Biochemist: The site on this EfeO-type cupredoxin-like domain-containing protein mixes greasy side chains with charges and exposed backbone, spread over strands and loops. A binder has to cover the nonpolar parts without leaving polar groups stripped of water and unpaired. Ours is an 89-residue minibinder.

The target sequence is MKKMPLLIALLTCSLFDAHAAMDHSGHRGNGNAAMGGASCVRPQLSKMQPAHLSTVAPGSAFSFVVSNLDDPEQVSVQIKKQDVDVVSEFKDPFYVVKGKIPDSLHNTAARVDVKIDSKIPSCRAADGWLLKISEN

The starting binder is MEEDLVEEEIDYLEDLLRRNQRKDGGSPVSPEKIWKIIEDFVRDRYIDEGVEEVLRELLQKGGIDDVLKALIEILKDILRKFRKKKKQQ

This is the structural model for those sequences.
């Protein structure tokens, strides 16, 4: 097992995340139909915690940031196909969404699946990340 | 847990591939996300540094779908090895 400090790993991930030149390309690449109303930029998830592929206990808290979100009620979360209640807090100009990993999940890998629904296709998004859930 | 993780990783990558292939409404998969996944595969020892270099070169040339397909096949190989071990028990 490598003894890499957690800080070094975070800096490496931050470096790649900080090179967000592709975020701008992603917005353009979606062909966002900011029609005459310029109504929506596609929502994006960031700052997922706990980090992708980390190990956490059942019932642990999770969170993520959503940018370009008009209505927080559009957000739904499933973990290993179970609906999970979340609360959203507006932290201008972003929302912070928080929830708990179901207590029923132990000793398993699970995907946190986030969907942002909308009547307008360019306002829809889906994203997620993976967690390892310990026994206790 | 390791078999469960590989299964979840396959599902996760297949969903990313479907998103990136969709013309009509999906969010495209960013190269940065794929870059991080390759790093994770090296950390988890699913691939060595030689394979990593090949995949990174393909990604730089815009081959996101091809990289995702390769990563999925690597995981399926690992899963088949887990299943073979279970049969031998």
């Amino acid at each position: 097992m490598k003894k890499m400090p957690l800080l070094i790993a975070l800096l490496t991930c931050s470096l790649f995340d900080a090179h967000a030149a592709m975020d701008h390309s992603g917005h353009r690449g979606n062909g966002n139909a900011a029609m005459g109303g310029a109504s929506c930029v596609r929502p994006q998830l960031s700052k997922m915690q706990p980090a992708h592929l980390s190990t956490v206990a059942p019932g642990s808290a999770f969170s993520f940031v959503v940018s370009n979100l008009d209505d927080p009620e559009q957000v739904s979360v499933q973990i290993k196909k179970q609906d999970v209640d979340v609360v959203s807090e507006f932290k201008d100009p972003f929302y912070v969404v928080k929830g708990k990993i179901p207590d029923s999940l132990h000793n398993t890998a699970a995907r946190v699946d986030v969907k942002i629904d909308s009547k307008i296709p360019s306002c829809r998004a889906a994203d997620g990340w993976l967690l390892k859930i310990s026994e206790n | 847990m390791e078999e469960d993780l590989v299964e979840e990783e396959i599902d996760y990558l297949e969903d990313l591939l479907r998103r990136n292939q969709r013309k009509d409404g999906g969010s495209p998969v960013s190269p940065e996300k794929i870059w991080k996944i390759i790093e994770d595969f090296v950390r988890d020892r699913y691939i060595d540094e030689g394979v990593e270099e090949v995949l990174r070169e393909l990604l730089q040339k815009g081959g996101i779908d091809d990289v995702l397909k390769a990563l999925i096949e690597i995981l399926k190989d690992i899963l088949r090895k887990f299943r073979k071990k279970k049969k031998q028990q």

Structural biologist: Every structure and every effect on binding discussed here is computed, and none is measured.

Biochemist: In the binder's second helix, Lys33 forms a salt bridge with target Asp127, and Asp40 rests against target Leu53. What do you predict for Lys33→Arg + Asp40→Ala?

Structural biologist: Probably much stronger engagement, so this becomes the parent sequence. The binder shifts, and Arg33 keeps the bridge while reaching target Met48 and hydrogen-bonding to the Gly128 backbone. Ala40 still meets Leu53. Arginine's reach and the removal of a charge beside leucine could both help, but I can't divide the credit.

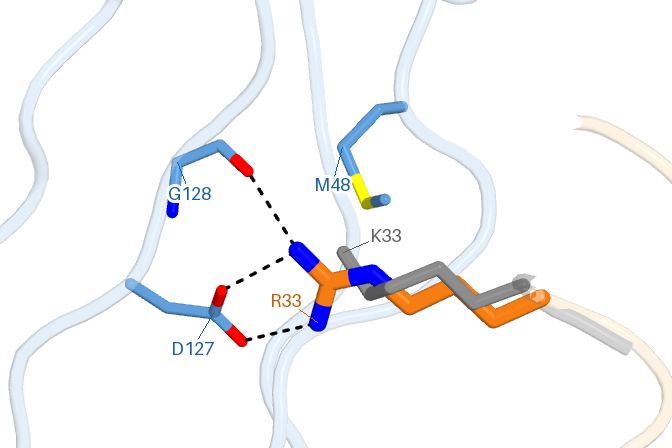
Lys33→Arg near target Met48, Asp127 and Gly128, with the old binder overlaid on the new pose, the old side chain gray, the new orange and target residues blue. Only one of the repeated predictions is pictured each time, with dashes for its possible hydrogen bonds; the text counts only contacts that most of the models share.

Biochemist: In the first helix, Glu9 hydrogen-bonds to target His52 and touches Leu53 and Leu130. Tyr12 lies against target His52, Arg111, Gly128 and Trp129, bonding to the Gly128 backbone. Is Glu9→Met + Tyr12→His tolerated?

Structural biologist: No, predicted affinity drops sharply. Both positions lose His52, and His12 also loses Trp129, though it keeps the backbone bond. The smaller ring may fill the space poorly, but either mutation could be responsible.

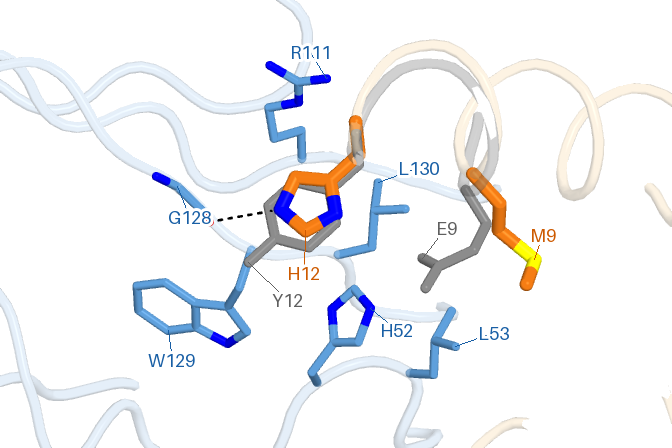
Glu9→Met + Tyr12→His with target His52, Leu53, Arg111, Gly128, Trp129 and Leu130.

Biochemist: Lys36, in the second helix, has no lasting target contact. If we make Lys36→Glu, do we lose affinity?

Structural biologist: No, we are predicted to gain it, and the mutation stays. Glu36 only grazes target Met48, and binder Arg33 loses its backbone bond, so contacts don't explain the gain. A negative charge may suit a site bearing several basic residues.

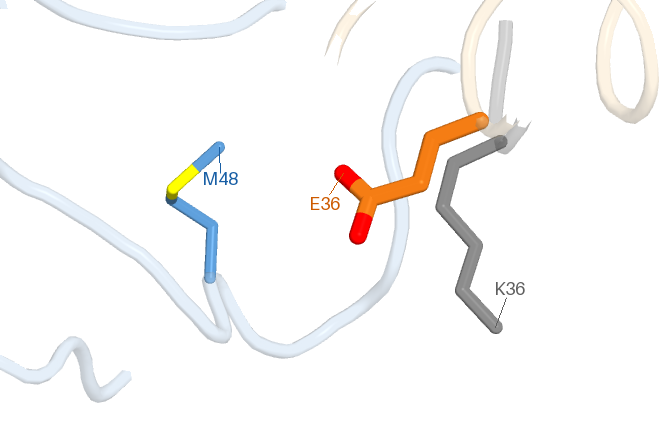
Lys36→Glu beside target Met48.

Biochemist: Glu8, in the first helix, sits against target Ala109. Does Glu8→Leu raise binding?

Structural biologist: It does in the prediction, and Leu8 joins the parent sequence. It covers target Ala109, Ala110 and Leu130, a nonpolar patch that probably suits leucine better than a carboxylate. Binder Glu32 also gains a salt bridge to target Lys47.

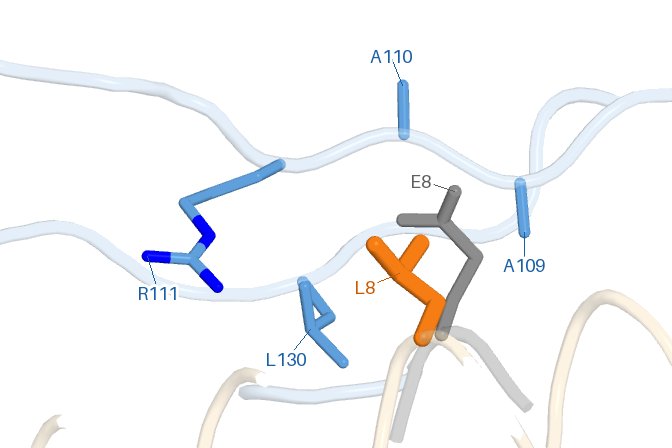
Glu8→Leu with target Ala109, Ala110, Arg111 and Leu130.

Biochemist: Leu8 now covers that patch, while binder Arg19 pairs with target Asp127 and bonds to the Ala126 backbone. Is Leu8→Glu + Arg19→Lys stronger, weaker or unchanged?

Structural biologist: A weaker binder, as modelled. Lys19 preserves both interactions, whereas Glu8 loses Ala110. Since leucine alone improves on glutamate here, I suspect position 8.

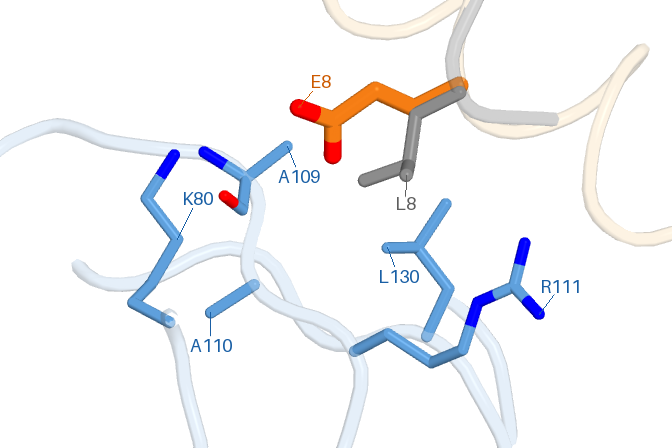
Leu8→Glu with target Lys80, Ala109, Ala110 and Leu130.

Biochemist: Binder Leu5 touches target Ala109 and Lys132. Tell me what Leu5→Met does to affinity.

Structural biologist: It lowers the computed affinity. Met5 keeps those neighbors and adds target Leu53, while the Glu32 bridge disappears. Leucine's shape may fit better, but the contacts give no clear reason.

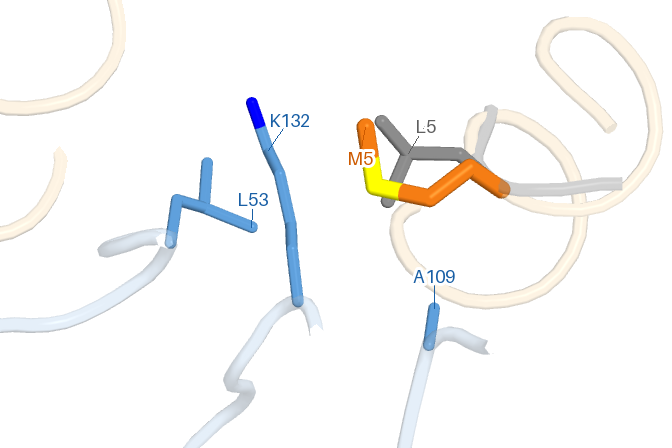
Leu5→Met with target Leu53, Ala109 and Lys132.

Biochemist: Binder Ala40 nestles against target His52 and Leu53. Predict the consequence of Ala40→Glu.

Structural biologist: Probably much weaker engagement. The binder moves, Glu40 hardly reaches either residue, and binder Arg43 loses its hydrogen bond to the His52 backbone. This spot seems to suit something small and uncharged, consistent with the earlier gain when Asp40 goes.

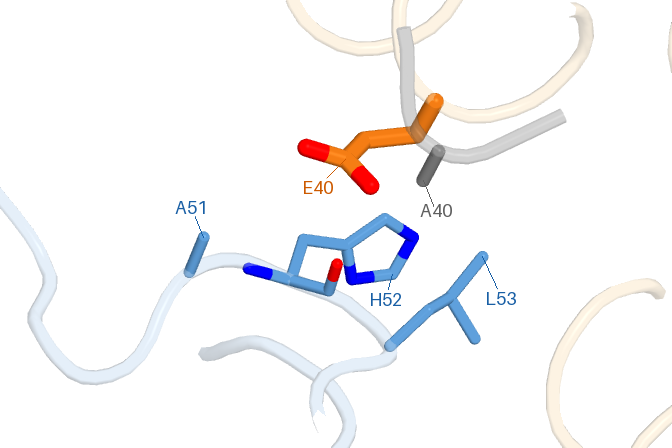
Ala40→Glu with target Ala51, His52 and Leu53.

Biochemist: Binder Tyr12 now touches target Leu130 as well as His52, Arg111, Gly128 and Trp129, and retains its backbone bond. Is Tyr12→Arg tolerated?

Structural biologist: No, the predicted loss is large. The variant can't be placed reliably on the target, so I can't describe new contacts. Plausibly, arginine lacks the ring's fit and brings a positive charge too near target Arg111.

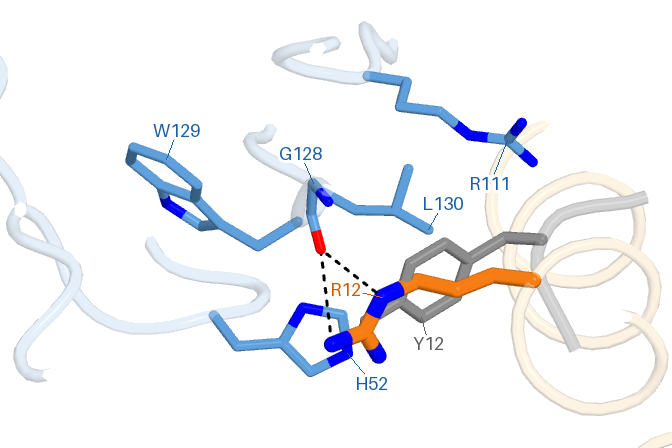
Tyr12→Arg with target His52, Arg111, Gly128, Trp129 and Leu130.

Biochemist: Binder Leu8 lies on target Ala109, Ala110 and Leu130, and Glu9 on Leu53 and Leu130. Would Leu8→Glu + Glu9→Met cost affinity?

Structural biologist: Yes, modelled affinity falls steeply. Glu8 finds a salt bridge to target Lys80 but gives up Ala110 and Leu130, and Met9 holds no persistent contact. Binder Arg19 and Arg43 lose their bonds to target backbone. Both variants containing Met9 fare very poorly, which casts suspicion on it without isolating it.

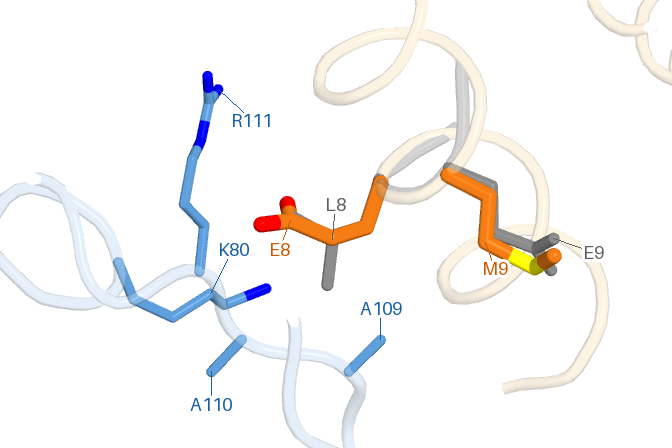
Leu8→Glu + Glu9→Met with target Lys80, Ala109, Ala110 and Arg111.

Biochemist: Take Leu8 on that same patch, and binder Gly63, in a loop without regular target contact. Say whether Leu8→Glu + Gly63→Glu raises binding.

Structural biologist: It doesn't; predicted binding goes down. Glu63 stays clear of the target, and Glu8 again loses Ala110. Poorer nonpolar coverage is the likelier cause.

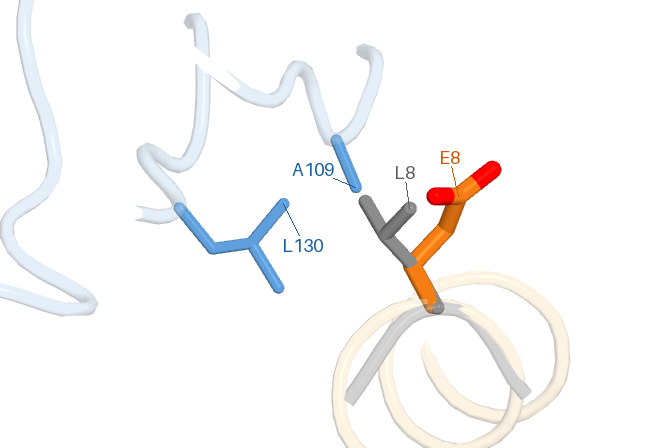
Leu8→Glu with target Ala109 and Leu130.

Biochemist: Binder Gly25, in a loop, brushes target Arg42. Which bin does Gly25→Glu belong in: stronger, weaker or no change?

Structural biologist: Essentially no predicted change, so glycine stays. Glu25 makes a backbone hydrogen bond with Arg42, but no salt bridge. Water may compete well for a bond at this edge.

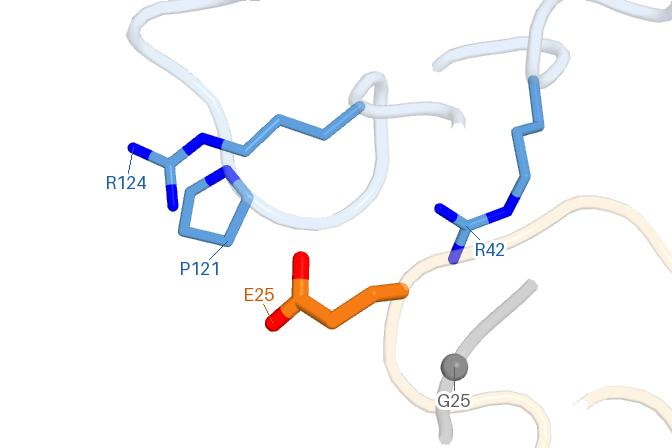
Gly25→Glu with target Arg42, Pro121 and Arg124.

Biochemist: Back to binder Leu5, against target Ala109 and Lys132. What does Leu5→Phe do to affinity?

Structural biologist: It is expected to lower it, even though Phe5 adds target Leu53 and Leu130. As with methionine, wider contact brings no benefit, perhaps because leucine's compact branch seats the helix better.

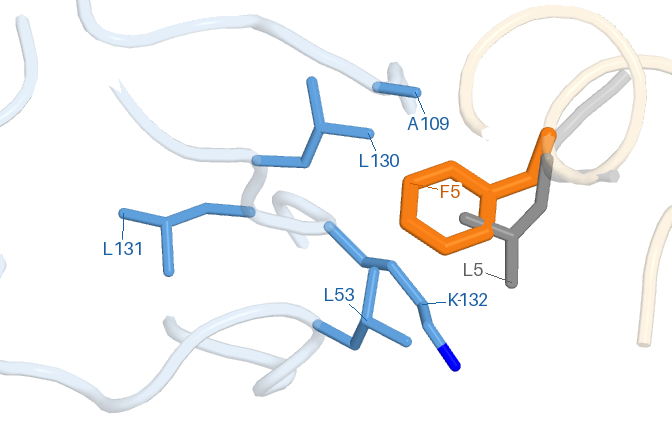
Leu5→Phe with target Leu53, Ala109, Leu130 and Lys132.

Biochemist: Asp11, in the first helix, only skims target Arg111. What is your prediction for Asp11→Gly?

Structural biologist: Probably no real change in engagement, and we keep aspartate. Gly11 has the same faint contact, suggesting the carboxylate contributes little.

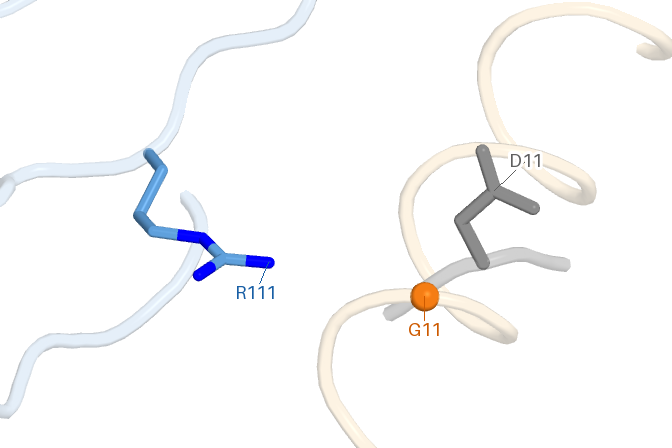
Asp11→Gly beside target Arg111.

Biochemist: Neither Asp48, in a binder loop, nor Lys87, in its fourth helix, engages the target consistently. Is Asp48→Ser + Lys87→Ala tolerated?

Structural biologist: Yes, with computed affinity about the same, so the parent sequence stands. The replacements also stay off the target, which probably explains it.

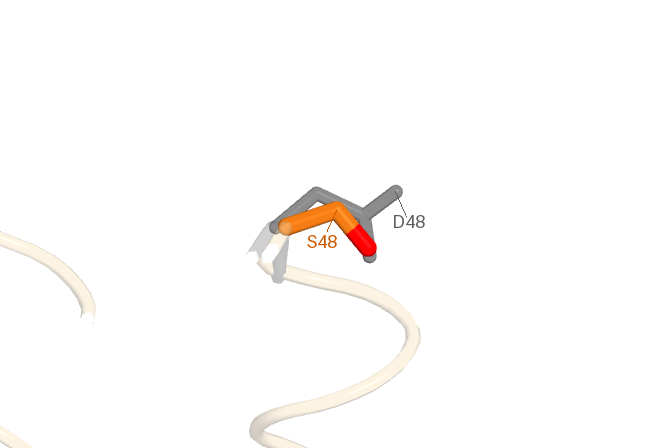
Asp48→Ser, with no target residue near enough to draw.

Biochemist: Lys23, in a binder loop, also lacks a regular partner. Do we lose affinity with Lys23→Gly?

Structural biologist: No, predicted affinity holds, with no gain to carry forward. Gly23 finds no partner either, so this side chain seems unimportant to the interface.

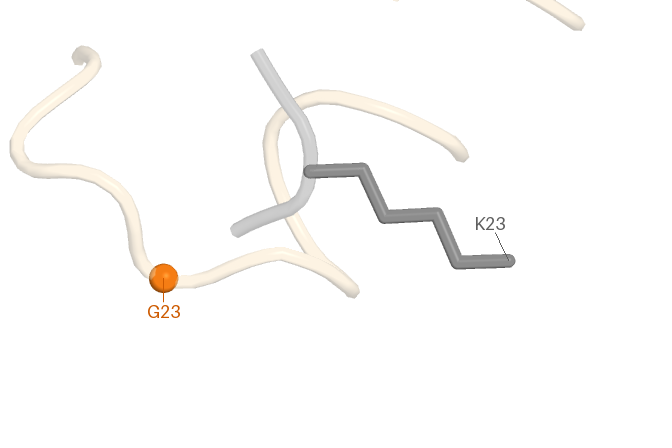
Lys23→Gly, with no target residue within drawing range.

Biochemist: Glu32, in the second helix, has its salt bridge to target Lys47. Does Glu32→Asp raise binding?

Structural biologist: It doesn't; modelled binding is about flat, and glutamate stays. The shorter Asp32 loses the bridge, so that pairing appears dispensable, and its disappearance is unlikely to explain the earlier losses.

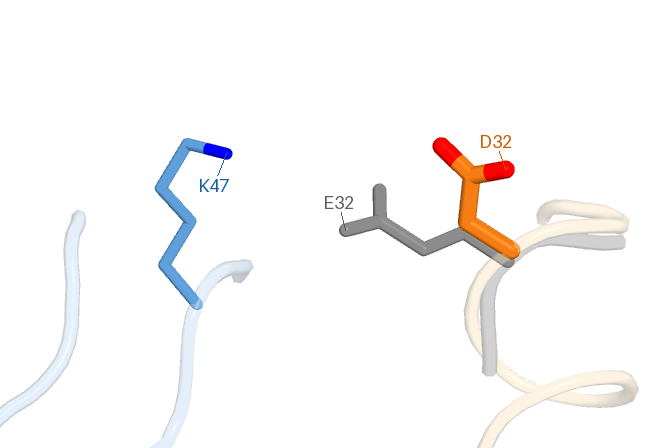
Glu32→Asp beside target Lys47.

Biochemist: Binder Pro28, in a loop, lightly touches target Gln44. Is Pro28→Thr stronger, weaker or unchanged?

Structural biologist: About unchanged in the prediction, so proline remains. Thr28 loses the contact, which is presumably too slight to matter.

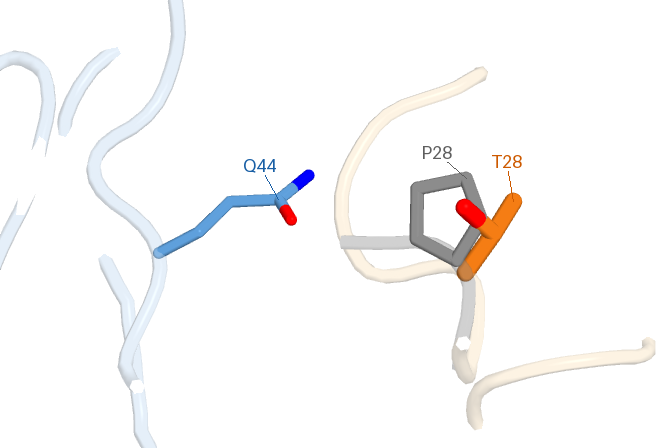
Pro28→Thr beside target Gln44.

Biochemist: Which design comes out best, then?

Structural biologist: The one carrying Glu8→Leu + Lys33→Arg + Lys36→Glu + Asp40→Ala. It is predicted to bind far better than the start, with a confidently modelled interface.

Its sequence is MEEDLVELEIDYLEDLLRRNQRKDGGSPVSPERIWEIIEAFVRDRYIDEGVEEVLRELLQKGGIDDVLKALIEILKDILRKFRKKKKQQ

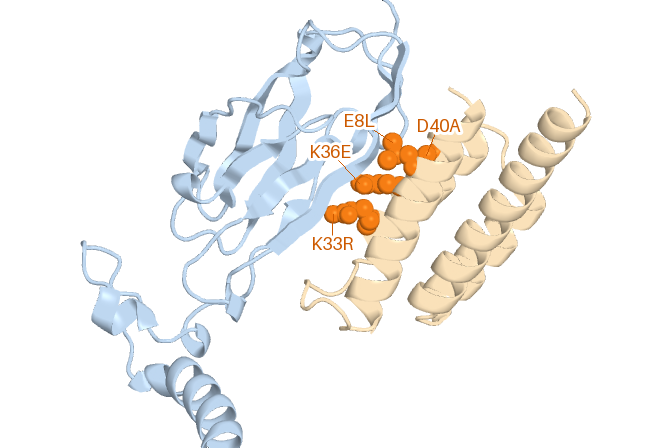
The final complex, with the target pale blue, the binder pale orange and side chains differing from the start as orange spheres.

Biochemist: What does this target want from a binder?

Structural biologist: The predictions favor a close-fitting, largely nonpolar center held by the first two helices. They favor binder Leu8 over target Ala109, Ala110 and Leu130, and Leu5 beside Ala109 and Lys132. Position 12 suits tyrosine, lying among target His52, Arg111 and Trp129 and bonding to the Gly128 backbone. Position 40 suits a small, neutral alanine against target His52 and Leu53.

Around that center, the favored design has Arg19 and Arg33 paired with target Asp127, and retains Glu9, though none of these is tested alone. Glutamate beats lysine at binder position 36, for uncertain reasons.

The predictions argue against acids at binder positions 8 and 40, arginine at 12, and methionine or phenylalanine at 5. More tentatively, they disfavor Met9 and His12. The peripheral mutations at 11, 23, 25, 28, 32, 48 and 87 make little predicted difference, even when a hydrogen bond appears or a salt bridge goes.